Side-chain edits in a minibinder directed at a Nonomuraea fuscirosea caspase family protein

A phenylalanine on a β-strand lay at the center of the target site, flanked by aliphatic side chains. The target was a caspase family protein from Nonomuraea fuscirosea, possibly a single domain of it, and the binder was an 80-residue miniprotein. All structures and effects described here came from computation, and none was measured experimentally.

Target sequence: MSGGRKALIIANDVYENPSLGRLRSPVQDARALARALGDPGIGGFEVRVVHNEPAYQMAGHIEDFFLDAVPGGLLVLHLSCHGVKSESGELFFAARNTRPNRLGSTAVPADFVQRCMRGSRSRSIVLFLDCLPT

Starting binder sequence: MKIVKKEFLEDGFEIYKFEIGGRTMVLFWFDEDEKTSSSSVLKAKLEIIKYVEKNEIKYDIVIFEFKDYSLEELLKIFEK

Computed backbone of the complex, before any changes:
């Protein structure tokens, strides 16, 4: 049986800040994807779904996912959340506690995700960015 | 950045391959409109994974849809 097929699905649809409006069904879409990926007859992935966590926990899951990777495995990271651009043009992924005027301490920078991917022993990485505005 | 290959898969998304710093990056771009259903998006994601498995191509990044950024802007973020 194939080992090393791991997926992490992050779906955020509940935000403390009301300026971050509700996304269309991201948790329901994440569950459907998780079922398909986890089905031995379809994806055969070991799947973890995480939703509506504060930024430090969201970032921790992403870091652990890539640090724990095994060479030769297929990794799928799926992000369904708000994408927020800073004044300097930097992209951040919104978490439960994101404040748009405090992105550096309350959101997950895209650069952080890219660094985790670069640091991984696996070169077989698929990142899905499914980030809709409000 | 160099675009090595551009091709289309079924269901209307585009594949861009790049070489950046000795890495091959692959971007899947799916241009959703207001009529695109959640089941169509799920099917496309599964087809992308099947494509990866069948073609022995190593992939780094897939972007489905990302409002407020153009394709060019997103590529610049990830080509560092």

In the starting model, the binder's fourth strand paired with the target strand running from Ile125 to Leu129. The binder's first helix covered the central phenylalanine, target Phe128, while its second helix and the preceding loop lay near target Leu91 and Gln114. Each mutant was made from the best design so far and compared with it.

The S38H+K67F mutant was predicted to bind about as well as the starting design. In the binder's first helix, His38 formed a hydrogen bond to target Asp29, which serine had only grazed. Binder loop residue Phe67 kept the lysine's contact with target Pro133 and added Leu132. These peripheral gains brought no net benefit, and the edits were dropped.

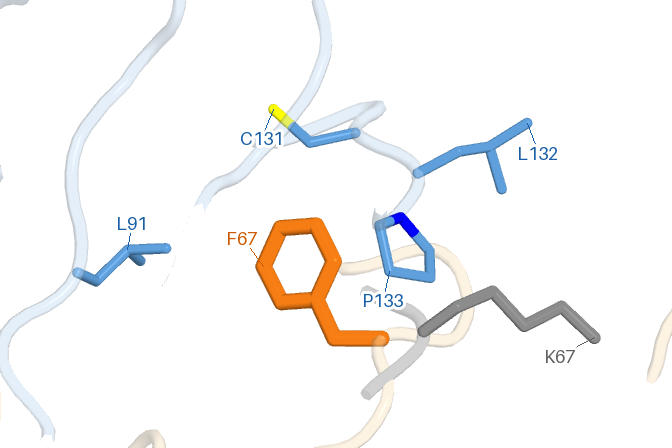
K67F beside target Leu91, Cys131, Leu132 and Pro133, with the old side chain in gray, the new one in orange and target residues in blue. The close-ups each come from a single predicted structure, whose polar contacts are dashed; the discussion ignores those that don't recur across predictions.

L42K+K45N was strongly disfavored by the calculation and was discarded. In the first helix, binder Leu42 had rested on target Ala32 and Leu33. Binder Lys45 had lain against target His78 and Phe128, hydrogen-bonding to the histidine and forming a salt bridge with Asp130. The mutant could not be placed reliably on the target. A charge facing a nonpolar patch, too short a side chain at position 45, or both may have been responsible.

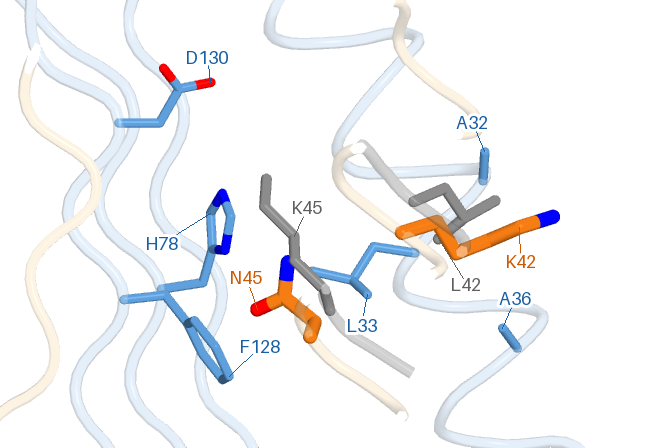
L42K+K45N with target Ala32, Leu33, Ala36, His78, Phe128 and Asp130.

V41A+K67L left predicted binding essentially unchanged. Neither valine nor alanine at binder helix position 41 touched the target consistently. Binder Leu67 met target Cys131 in place of Pro133, and binder Leu46 gained a contact with target Ile42. The starting design was retained.

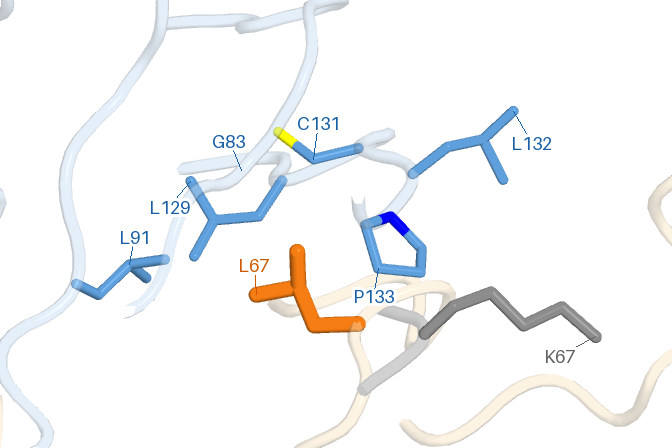
K67L near target Cys131, Leu132 and Pro133.

The calculation was likewise indifferent to I48A+E53A, which was not kept. Binder Ala48 still touched target Phe128, as isoleucine had, but Ala53 gave up the glutamate's salt bridge with target Arg5. Either these first-helix side chains contributed little, or new contacts elsewhere, such as binder Arg23 with target Arg118, compensated.

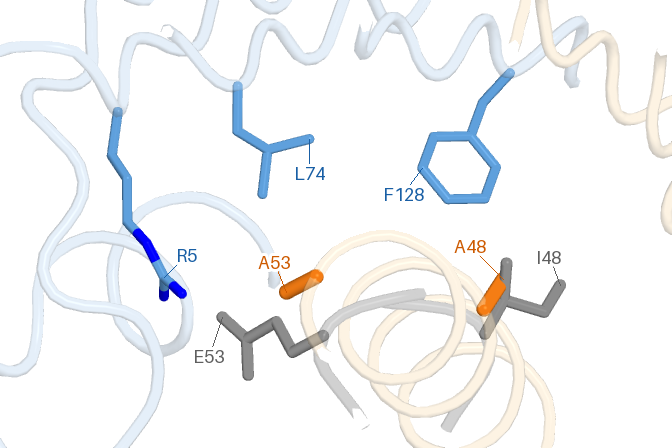
I48A+E53A with target Arg5, Leu74 and Phe128.

L46M+Y69L had no clear effect on predicted binding and was set aside. The flexible methionine in the binder's first helix extended the leucine's contact with target Ala36 to Leu37. In the binder loop, Leu69 stayed against target Lys85 but lost the tyrosine's contact with Leu91, so a gain may have offset a loss.

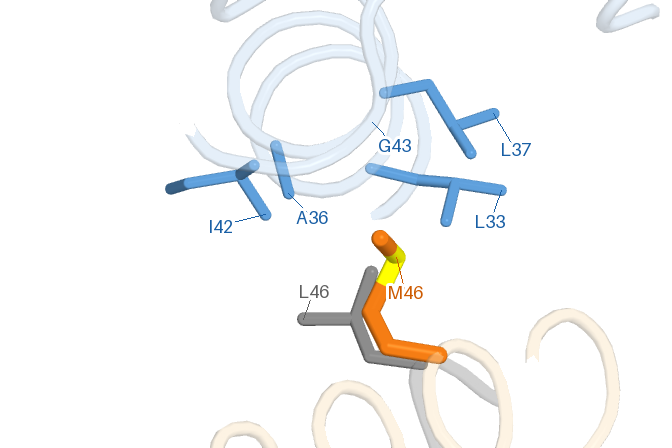
L46M near target Leu33, Ala36, Leu37 and Ile42.

Y59F+F78W was neither favored nor disfavored. In the binder's fourth strand, Phe59 lost the tyrosine's backbone pairing with target Ile125 and only brushed Arg123. In the second helix, binder Trp78 lay against target Gln114, Leu127 and Leu129 as phenylalanine had, though without the backbone hydrogen bond to Gln114. This surface apparently had room for a larger ring, but the edits were not adopted.

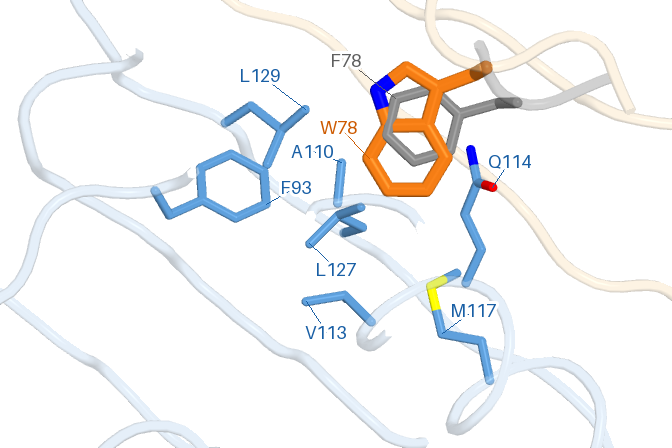
F78W among target residues including Gln114, Met117, Leu127 and Leu129.

Predicted binding also held steady with L42N+I63L, and the starting design remained in place. Binder Asn42 kept the contact with target Leu33 but lost Ala32, while strand residue 63 stayed at the fringe of target Leu129. Leucine was therefore not essential at binder position 42, which accepted a small, uncharged polar residue here.

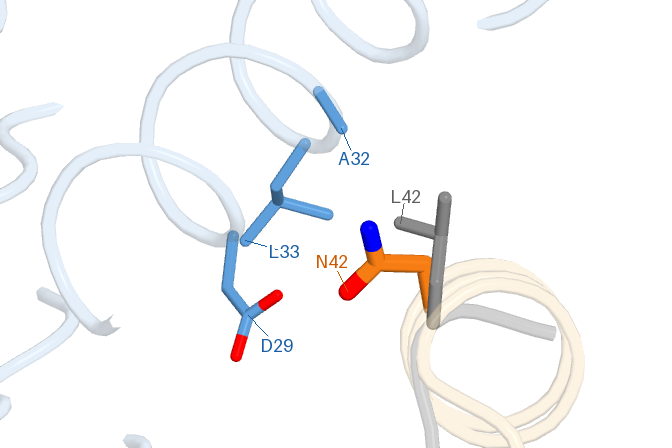
L42N with target Asp29, Ala32 and Leu33.

T36E+Y59W made little difference to the prediction and was not carried forward. Binder loop position 36 had no persistent target contact before or after. Binder Trp59, like Phe59 earlier, lost the backbone pairing with target Ile125 and only skimmed Arg123, so its larger ring found little to cover.

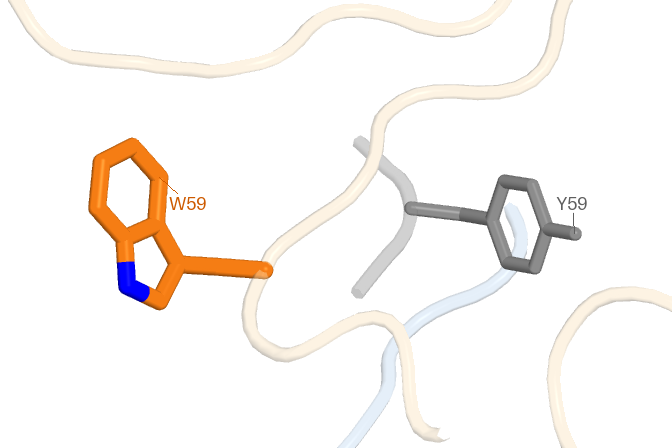
Y59W, with the old binder laid onto the new pose and no target residue close enough to draw.

I63N+E65N was predicted to improve binding and became the best design so far. Binder Asn63, like isoleucine, made only marginal contact. At the end of the same strand, Glu65 had paired through its backbone with target Leu129, whereas Asn65 hydrogen-bonded to target Asp130. Binder Lys58 also gained backbone pairing with target Ile125. Removing a negative charge near Asp130 plausibly helped, although the edits were not tested separately.

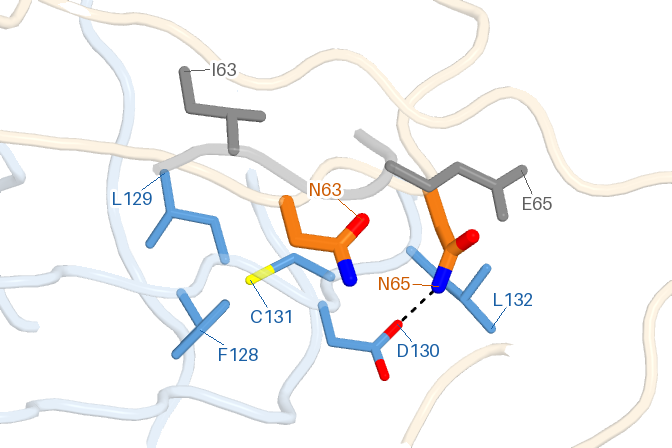
I63N+E65N beside the target segment from Phe128 to Leu132.

The calculation favored D60A+I77V, and both edits were carried forward. Binder Ala60 preserved the aspartate's backbone hydrogen bonds to target Ile125 and Leu127 and its contact with Val126. In the second helix, binder Val77 touched target Ala110, where isoleucine had touched Leu91. Alanine may have spared the cost of burying a carboxylate against valine, but the contacts alone did not show which edit mattered.

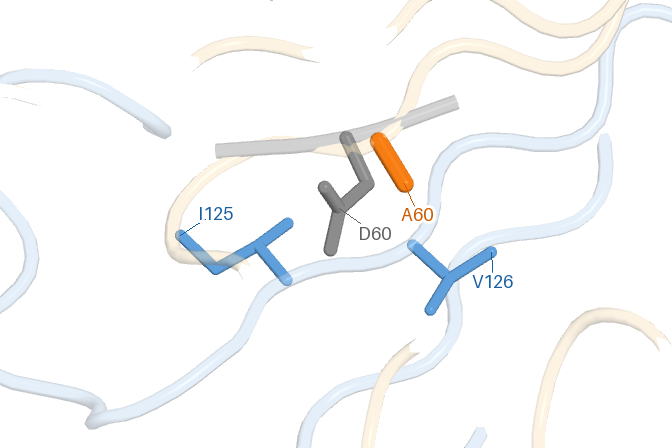
D60A with target Ile125 and Val126.

I61V+F78E was predicted to impair binding and was rejected. In the binder strand, Val61 retained the isoleucine's contact with target Leu129 but lost Leu127. Binder Glu78 held none of the phenylalanine's contacts with target Gln114, Leu127 and Leu129. Since tryptophan had been tolerated, a charged group facing this largely hydrophobic surface was a likely cause, though the shorter valine may have contributed.

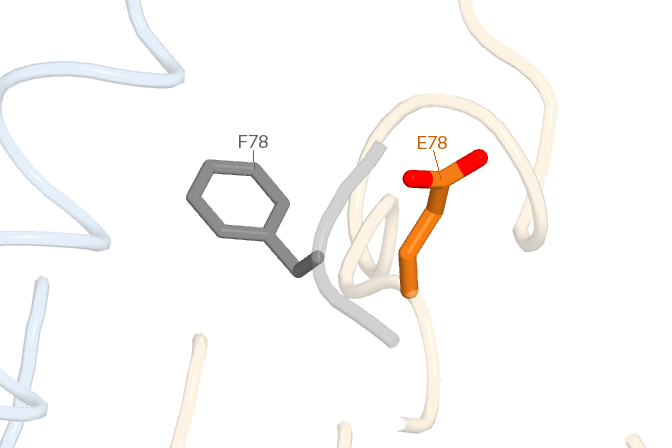
F78E, with the old binder laid onto the new pose and no target residue within drawing range.

Y59F+N65F was computed to be on a par with the best design so far and was dropped. Binder Tyr59 now lay against target Met117 and Ile125, and Phe59 kept these contacts while adding Arg118. Binder Phe65 traded the hydrogen bond to target Asp130 for contact with Leu132. That bond thus seemed replaceable, consistent with charge removal having mattered at position 65.

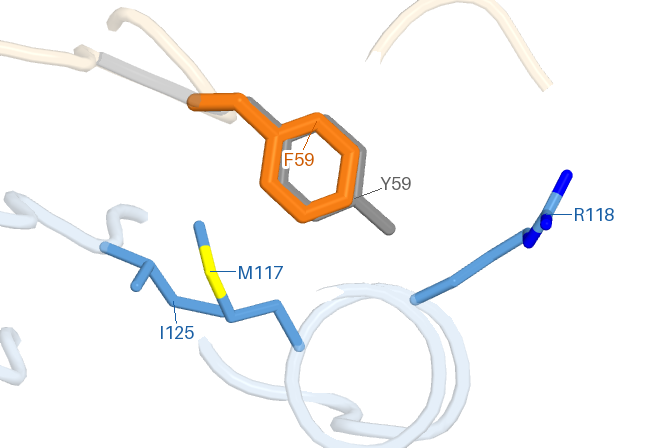
Y59F with target Met117, Arg118 and Ile125.

K45E+K58Y produced no appreciable change in predicted binding and was not retained. Binder Glu45 lost the salt bridge with target Asp130 but still hydrogen-bonded to His78 and lay against Phe128, now also touching Leu33. In the binder loop, Tyr58 kept the backbone pairing with target Ile125 but lost the lysine's hydrogen bonds to the backbone of Ser120 and Ser122. Tolerance of the charge reversal suggested that reach mattered more than charge at position 45.

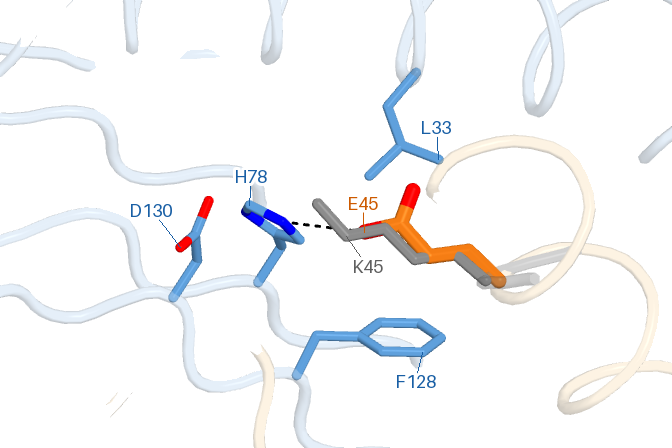
K45E with target Leu33, His78, Phe128 and Asp130.

With L46N+F66V, the prediction again stayed level, and the edits were left out. Binder Asn46 only grazed target Ala36 and Ile42, against which leucine had rested. In the binder loop, Val66 lost the phenylalanine's contacts with target Gly83, Leu91, Cys131 and Pro133, along with its backbone pairing to Cys131. The contacts did not explain why these losses cost so little.

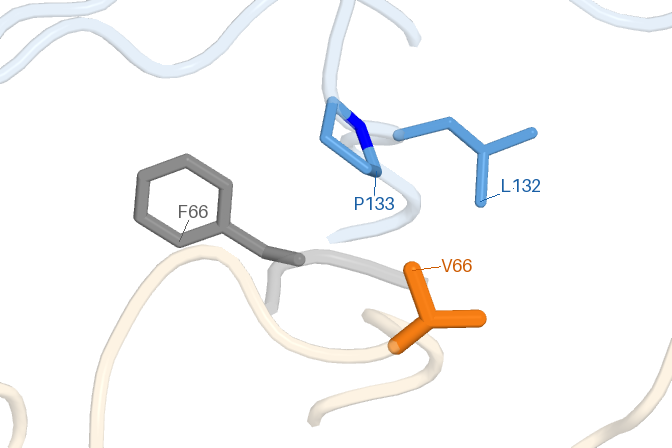
F66V near target Leu132 and Pro133, with the old binder laid onto the new pose.

E56K+D68E, both in binder loops, was neutral in the calculation and was not kept. Lys56 placed a positive charge close to target Arg123, which glutamate had scarcely contacted. Glu68 hydrogen-bonded to target His82 and touched Gly83, replacing the aspartate's contacts with Lys85 and Pro133. Repulsion at one position may have canceled a gain at the other.

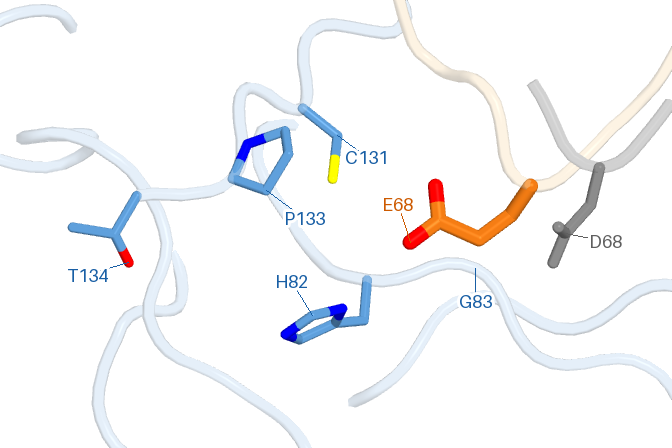
D68E near target His82, Gly83, Cys131 and Pro133.

An improvement in binding was predicted for E56S+E73D, which became the best design so far. Binder Ser56 hydrogen-bonded to target Arg123, and in the second helix binder Asp73 formed a salt bridge with target Lys85. Both glutamates had made only glancing contact with these partners. Binder Asp68 and Tyr69 also settled against target Gly83, while binder Phe66 lost Gly83 and Leu91. The shorter side chains may have positioned their polar groups better, but their separate contributions were unresolved.

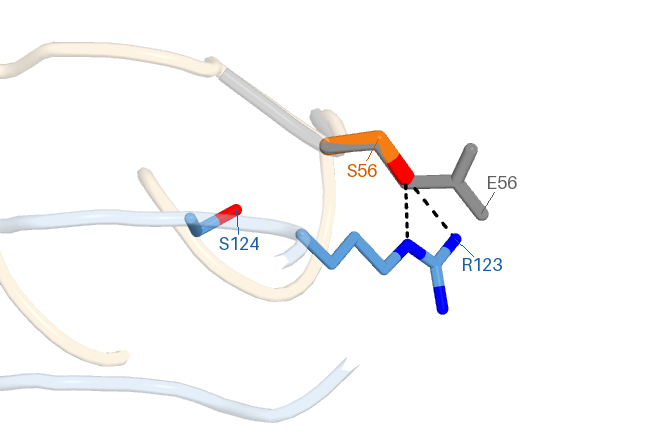
E56S with target Arg123 and Ser124.

This mutant was the best design overall. It carried E56S+D60A+I63N+E65N+E73D+I77V, had a confidently modelled interface, and was predicted to bind far better than the starting design.

Final binder sequence: MKIVKKEFLEDGFEIYKFEIGGRTMVLFWFDEDEKTSSSSVLKAKLEIIKYVEKNSIKYAIVNFNFKDYSLEDLLKVFEK

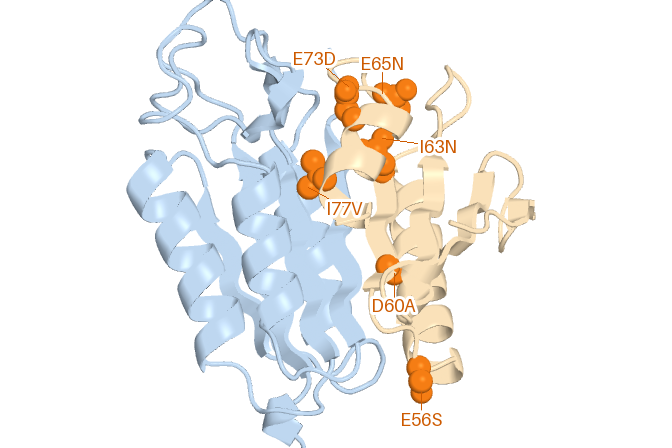
The final complex, with the target in pale blue, the binder in pale orange and side chains that differ from the start as orange spheres.

Taken together, the predictions favored a binder that paired its backbone, through positions 58, 60, 62 and 64, with the target strand from Ile125 to Leu129 and covered both faces of that strand. On one face, binder Ile49, Val62 and Phe64 surrounded target Phe128, although these were never varied. They were joined at position 45 by a side chain long enough to reach target His78, either lysine or glutamate. On the other face, aromatic residues at binder positions 59 and 78, with isoleucine at 61, suited the hydrophobic surface of target Met117, Ile125 and Leu127.

The favored edits, each tested only in a pair, placed small nonpolar residues at binder positions 60 and 77, asparagine at 63, and an uncharged residue at 65 near target Asp130. They also placed short polar side chains at the rim, serine at 56 facing target Arg123 and aspartate at 73 facing target Lys85. Larger rings and extra peripheral contacts brought no evident gain. The combinations to avoid, according to the calculation, were lysine at 42 with asparagine at 45, and glutamate at 78 with valine at 61, each of which introduced a charge at a hydrophobic contact while shortening a nearby side chain.